A binder for this PAS domain-containing protein from Geobacteraceae faces a chemically mixed site, in which helices, strands and loops set aliphatic side chains beside charges of both signs. It must cover the former without stranding the latter away from water.

The target sequence is: MSVIEVSEEIRRNFHLFWDNFPSAVTLVYKDRTIVEANTVALQQGYPVGTKCVELGEKKHHAGCRANVALREKKGVREVGYYDFLDKVIDGYWVPLAGSEDLYVHFGIDITDYAADRMFPAKAGSECDSCSCSCG

The starting nanobody is: QVQLQESGGGLVQPGGSLRLSCAASGFTIDNAYMYWVRQAPEKGLEWVSVIRWEDGSTYYADSVKGRFTVSRDNAKNTLYLQMNSLKPEDAAQYYCAKADYRSKDRLHSVRGQGTQVTVSS

Predicted complex (target, then binder):
């Protein structure tokens, strides 16, 4: 059986760095399970132990971005328009150094600063030939 | 074996109070995110409150803030939800839940069987 293992050191360091961050931040396992949430994420009702896609995250490409970040061991950033929210979100997927299974995810609402062209009909983040099973 | 057992539900009048209990076994509640969630007949699961494992900080859904208080007694390994100023819209099956991210073969949270809260005049 696979077990999600997250050391106490990682859990404490996540909170050390992110609890005072002014946007929701989650520590996420590769299967999209939220394993830690900062103060803002908890205030917004992010239940630790559920998969992040089950929280109303956009379905298109969110999992593919996490897969790219984990596979390439490199942070991924994507600004996108989310029509169900009517917001422009500056999204980040940041793998933990030395981990193959964990990443930090957050999005910053930049709607009030966004140029008009950032509200095109589709924020067009198409994964060319995306083959991820990320859902 | 992780187990959760809710109790303390019942019938109350609007404006009344109830205290729910959640007895935990198989883990220590001060090392887990502990939640209260509820389900009314025409709704999916609604998050109510959480108590954070690290420092015991508490957070609430807007619909219950100021009326409900989550707490824990680590010596008794028990989670509580004090519900004051109850409204008809608070009527639901209430579950306590533990985040469980240690096994991919089980879903992400462990819940008890629930306890029914009914609010009627």
């Amino acid at each position: 059986m696979s077990v999600i293992e997250v050391s106490e050191e990682i859990r404490r360091n996540f909170h050390l760095f992110w609890d005072n961050f002014p946007s929701a931040v989650t520590l996420v396992y590769k299967d999209r399970t939220i394993v830690e949430a900062n103060t803002v994420a908890l205030q917004q009702g992010y239940p630790v132990g559920t998969k992040c896609v089950e929280l109303g995250e956009k379905k298109h490409h969110a999992g593919c971005r996490a897969n790219v970040a984990l596979r390439e061991k490199k942070g991924v950033r994507e600004v996108g328009y989310y029509d169900f929210l009517d917001k422009v979100i500056d999204g980040y997927w940041v793998p933990l150094a030395g981990s193959e299974d964990l990443y930090v995810h957050f999005g910053i609402d930049i709607t009030d600063y966004a140029a008009d062209r950032m509200f095109p009909a589709k924020a067009g983040s198409e994964c060319d030939s995306c083959s991820c099973s990320c859902g | 074996q992780v187990q959760l057992q809710e109790s303390g539900g019942g019938l109350v009048q609007p404006g009344g109070s109830l205290r729910l209990s959640c007895a935990a076994s198989g883990f220590t509640i001060d090392n887990a995110y502990m939640y209260w969630v509820r389900q009314a007949p025409e709704k999916g699961l609604e998050w109510v409150s959480v108590i954070r494992w690290e420092d015991g900080s508490t957070y609430y859904a807007d619909s219950v803030k100021g009326r409900f208080t989550v707490s824990r007694d680590n010596a008794k390994n028990t989670l509580y939800l004090q519900m004051n100023s109850l409204k008809p819209e608070d009527a639901a099956q209430y579950y306590c839940a533990k985040a469980d991210y240690r096994s991919k073969d089980r879903l992400h949270s462990v819940r008890g069987q629930g306890t029914q809260v009914t609010v009627s005049s």

Numbering is sequential along each chain. All structures are computed, so every effect on binding is a prediction rather than a measurement. Each step modifies the incumbent, the best design so far.

The first step, W53→P, replaces a CDR2 tryptophan that lies against target R11 and E36 and hydrogen-bonds to the latter. With proline, the binder is predicted to hold the target more firmly, and it becomes the incumbent. P53 makes no lasting contact and binder E54 approaches the like-charged target E8, so the contacts do not explain the gain.

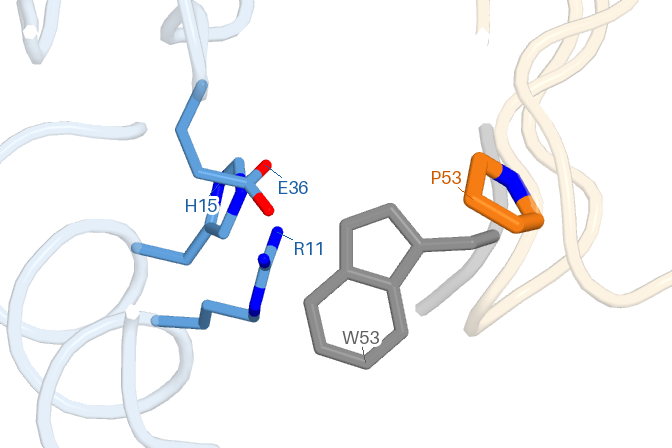
W53→P beside target R11, H15 and E36, with the old side chain gray, the new one orange and target residues blue. Throughout, dashed lines are the polar contacts of just the one model drawn; some don't hold up in repeat predictions, and the text doesn't count them.

Next, I29→L alters a CDR1 residue without stable contacts, and R106→K a CDR3 residue grazing target V3. Relative to the incumbent, predicted binding deteriorates. The variant cannot be placed reliably, leaving the cause unclear.

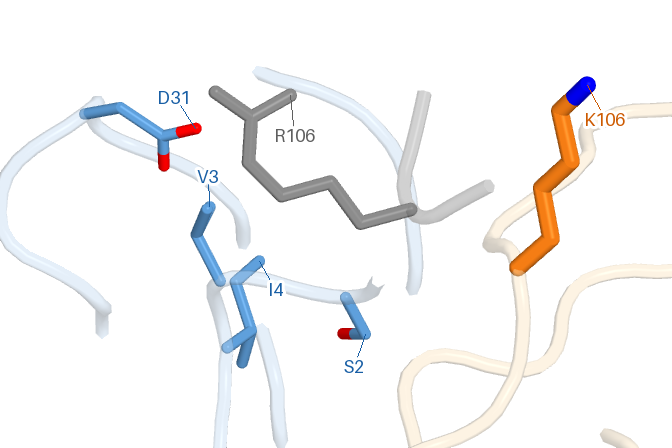
R106→K overlaid on the earlier pose, near target S2, V3 and I4.

R52→S, paired with R106→Y, removes a CDR2 arginine that hydrogen-bonds to target H15 and forms a salt bridge with target D19. Here the substitutions sharply lower predicted binding. No dependable pose emerges; losing the charge pair is a plausible cause, but is not isolated.

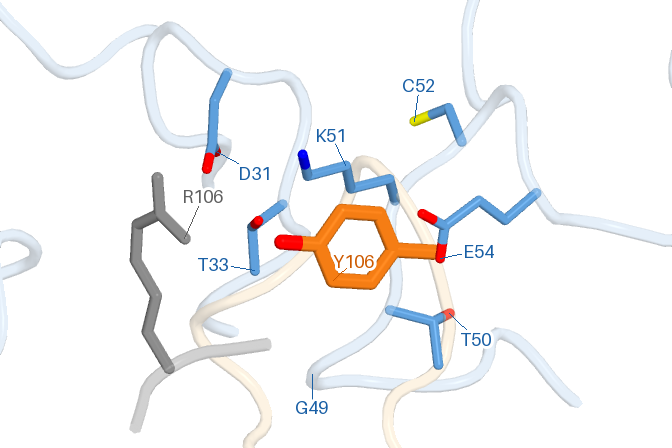
R106→Y overlaid on the earlier pose, near target D31, T33 and T50.

In CDR3, A99→V enlarges a residue resting on target V48, while K104→T shortens one brushing target M1 and S2. In this binder, the pair reduces modelled binding. V99 additionally reaches target G49, and T104 has no steady partner. The branched valine may fit less comfortably than alanine.

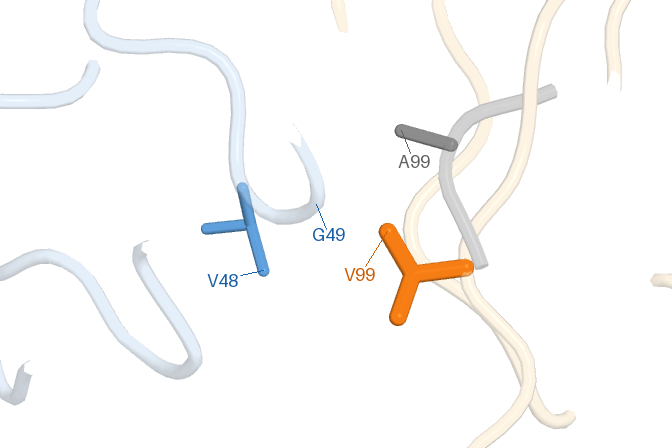
A99→V beside target V48 and G49.

V50→I and Y59→F alter CDR2, where the valine skims target L42 and the tyrosine covers target T39, L42 and Q43. With both, the binder is expected to hold the target far less firmly. No reliable pose shows whether the added bulk or the missing hydroxyl is responsible.

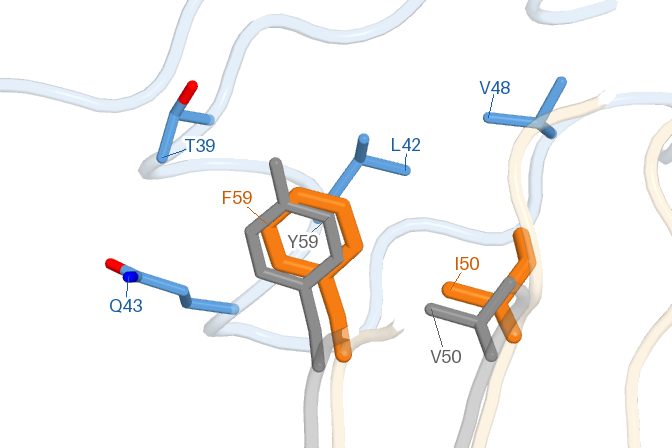
V50→I and Y59→F with target T39, L42, Q43 and V48.

D100→S and D105→N neutralize two CDR3 aspartates, neither in steady contact with the target. Predicted binding improves greatly, and both substitutions are carried forward. In a shifted pose, N105 pairs its backbone with that of target V6, lies against V6 and S7, and hydrogen-bonds to target R11. Binder R106 gains a salt bridge to target E5, and binder R52 trades target H15 for L42. Shedding negative charge may let the loop settle beside this acidic stretch, so S100 could contribute despite lacking contacts.

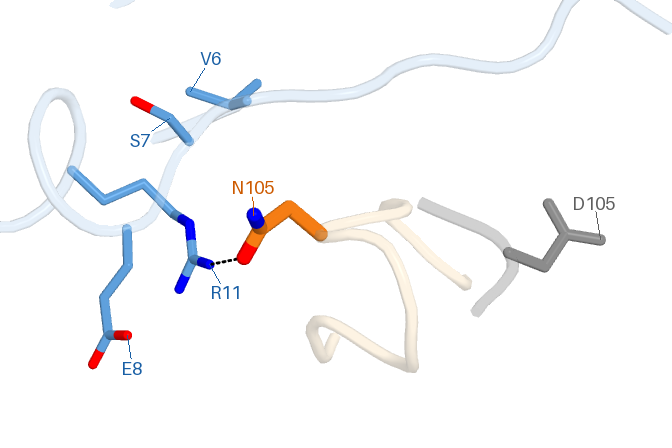
D105→N near target V6, S7, E8 and R11, with the old binder overlaid on the new pose.

N105→I then replaces that asparagine, while Y33→L removes a CDR1 tyrosine that hydrogen-bonds to target E36 and covers target L42 and V48. Here the pair steeply lowers computed binding. The pose is uncertain, but neither new side chain can form hydrogen bonds, which may account for the loss.

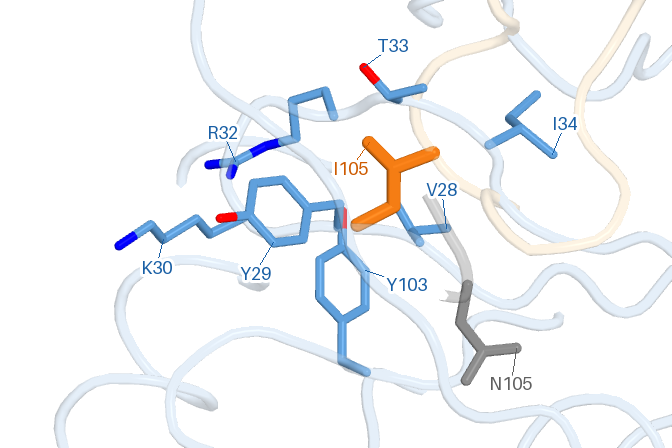
N105→I overlaid on the earlier pose, near target Y29, R32 and I34.

Y33→N and Y59→L replace both tyrosines that meet target L42. In this binder, they greatly reduce predicted binding. N33 loses the tyrosine's contacts, L59 keeps only target Q43, and binder R52 parts from target D19. The smaller side chains probably cannot span the surface that the rings cover.

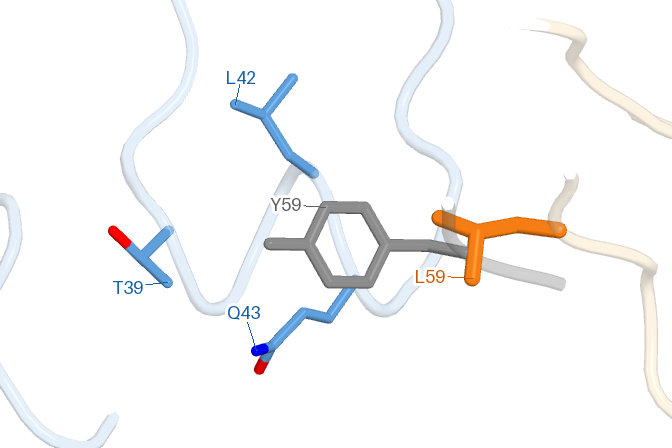
Y59→L beside target T39, L42 and Q43.

D55→S in CDR2 and R102→D in CDR3 change residues with no stable target partner. With them, the binder is predicted to grip more firmly, and both enter the incumbent. Neither new residue makes steady contact. Binder Y33 gains a hydrogen bond to target H15, although binder R106 loses its salt bridge and N105 its packing against target V6. The benefit seems indirect, and the contacts do not clearly explain it.

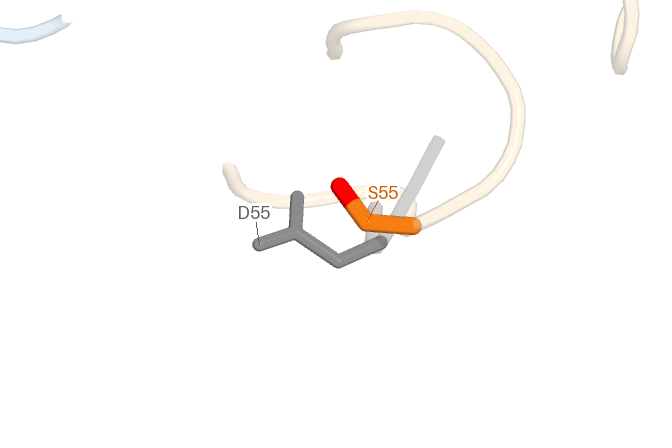
D55→S, with no target residue close enough to draw.

N105→R and S109→I alter CDR3 residues that hydrogen-bond to target R11 and the backbone of target G49, respectively. Against the incumbent, modelled binding deteriorates. Both bonds disappear, although R105 retains the backbone pairing and reaches target E8. Arginine is presumably a poor partner for another arginine, and isoleucine lacks serine's hydroxyl.

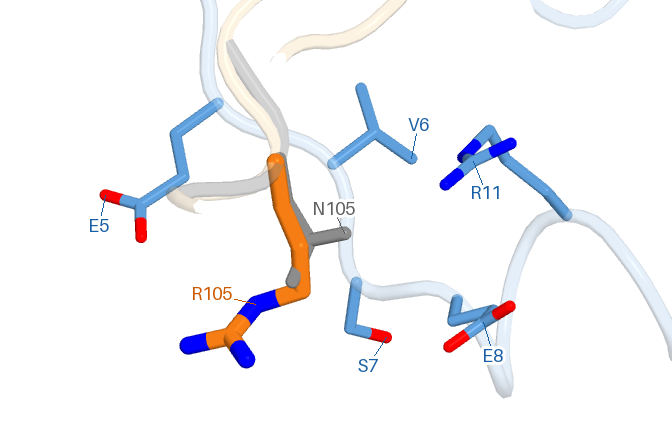
N105→R beside target V6, S7, E8 and R11.

A99→T changes the alanine on target V48, and Y101→M replaces a CDR3 tyrosine that touches target V6 and R11 and hydrogen-bonds to the backbone of target V35. Here the substitutions lower predicted binding. T99 adds a hydrogen bond to the target's V48 backbone, but M101 keeps only target R11, and binder S109 loses its hydrogen bond. The losses apparently outweigh the gain.

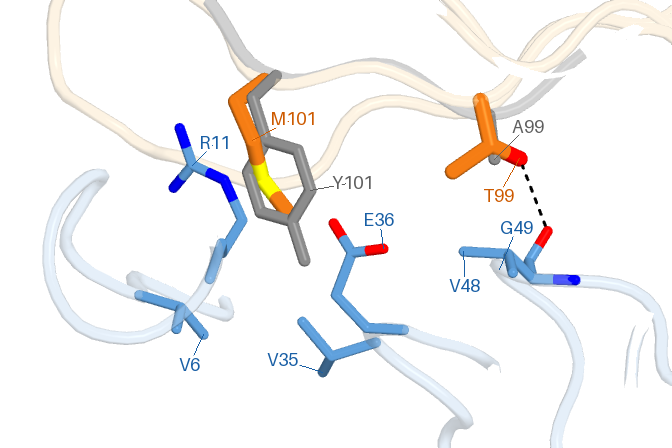
A99→T and Y101→M with target V6, R11, V35, V48 and G49.

Y33→V removes the ring linking target H15, E36, L42 and V48, while S109→N changes the serine on target G49. In this binder, the pair markedly reduces expected binding. N109 preserves the serine's contacts, whereas V33 holds none and binder R52 loses its salt bridge. This points to the missing tyrosine without proving it responsible.

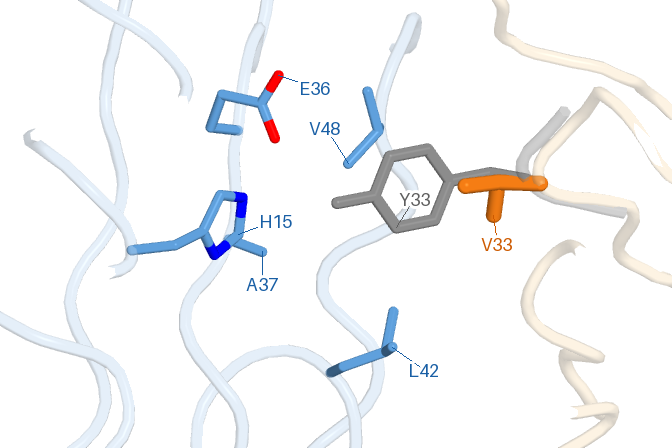
Y33→V among target H15, E36, L42 and V48.

R106→K, now alone, replaces an arginine lying against target V3 and E5. With lysine, the binder is predicted to hold about as firmly, and the incumbent stands. K106 touches only target V3, suggesting that the E5 contact is dispensable. Because the pose has since shifted, this cannot assign the earlier loss to I29→L.

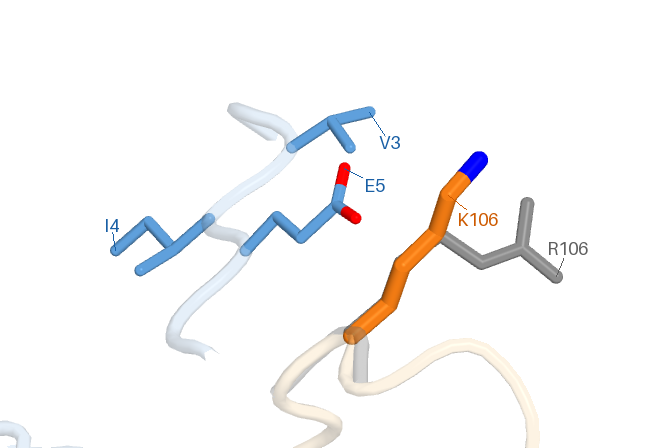
R106→K beside target V3, I4 and E5.

R52→Y and Y59→H replace the partner of target D19 and the ring across target T39, L42 and Q43. Relative to the incumbent, computed binding weakens. Y52 only grazes that helix, H59 keeps just target Q43, and binder Y33 loses both hydrogen bonds. These CDR2 residues may therefore help to position CDR1.

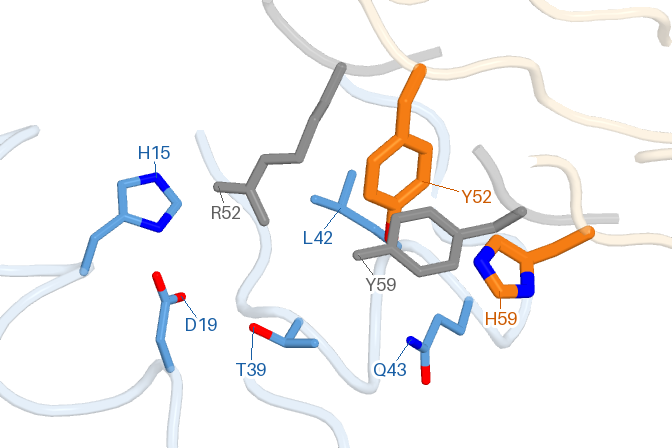
R52→Y and Y59→H with target H15, D19, T39, L42 and Q43.

Y59→F removes the hydroxyl from that same ring, and Y101→D replaces the tyrosine contacting target V6, R11 and V35. Here predicted binding falls sharply. F59 keeps its helix contacts. D101 forms a salt bridge with target R11 but abandons the other partners, and binder N105 loses its backbone pairing. A charge pair seems a poor substitute for this tyrosine, although Y59→F, present in an earlier large loss, may share responsibility.

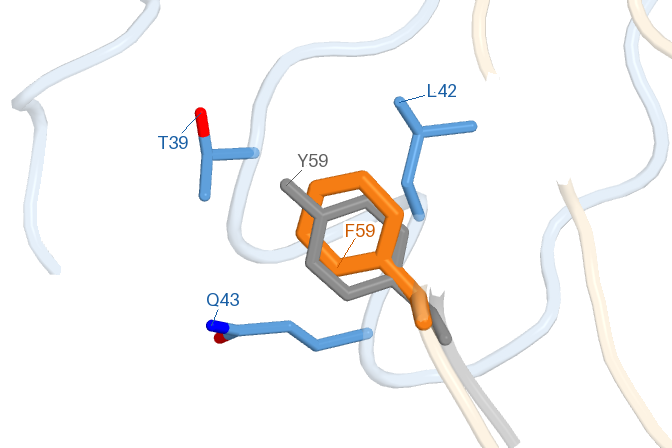
Y59→F beside target T39, L42 and Q43.

The best design overall carries W53→P, D55→S, D100→S, R102→D and D105→N. Its interface is modelled with confidence, and its predicted binding is far better than that of the starting nanobody.

Its sequence is: QVQLQESGGGLVQPGGSLRLSCAASGFTIDNAYMYWVRQAPEKGLEWVSVIRPESGSTYYADSVKGRFTVSRDNAKNTLYLQMNSLKPEDAAQYYCAKASYDSKNRLHSVRGQGTQVTVSS

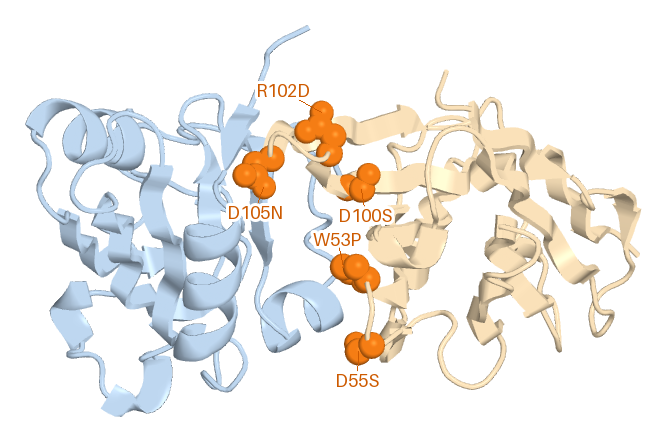
The final complex, with the target pale blue, the binder pale orange and side chains differing from the start as orange spheres.

The predictions favor a binder with tyrosines at 33, 59 and 101, combining broad rings with hydrogen-bonding capacity, and an arginine at 52 facing target D19. In CDR3 they favor a small alanine at 99, neutral polar residues at 105 and 109, and backbone pairing of N105 and L107 with target V6 and I4; position 106 accepts arginine or lysine. Binder Y35 and W47, never varied, cover the target's Q43 to V48 stretch. Since most substitutions come in pairs, these preferences are inferences. The predictions argue against shrinking the tyrosines, replacing R52, branching at 99, sacrificing CDR3 hydrogen bonds, or keeping aspartates at both 100 and 105.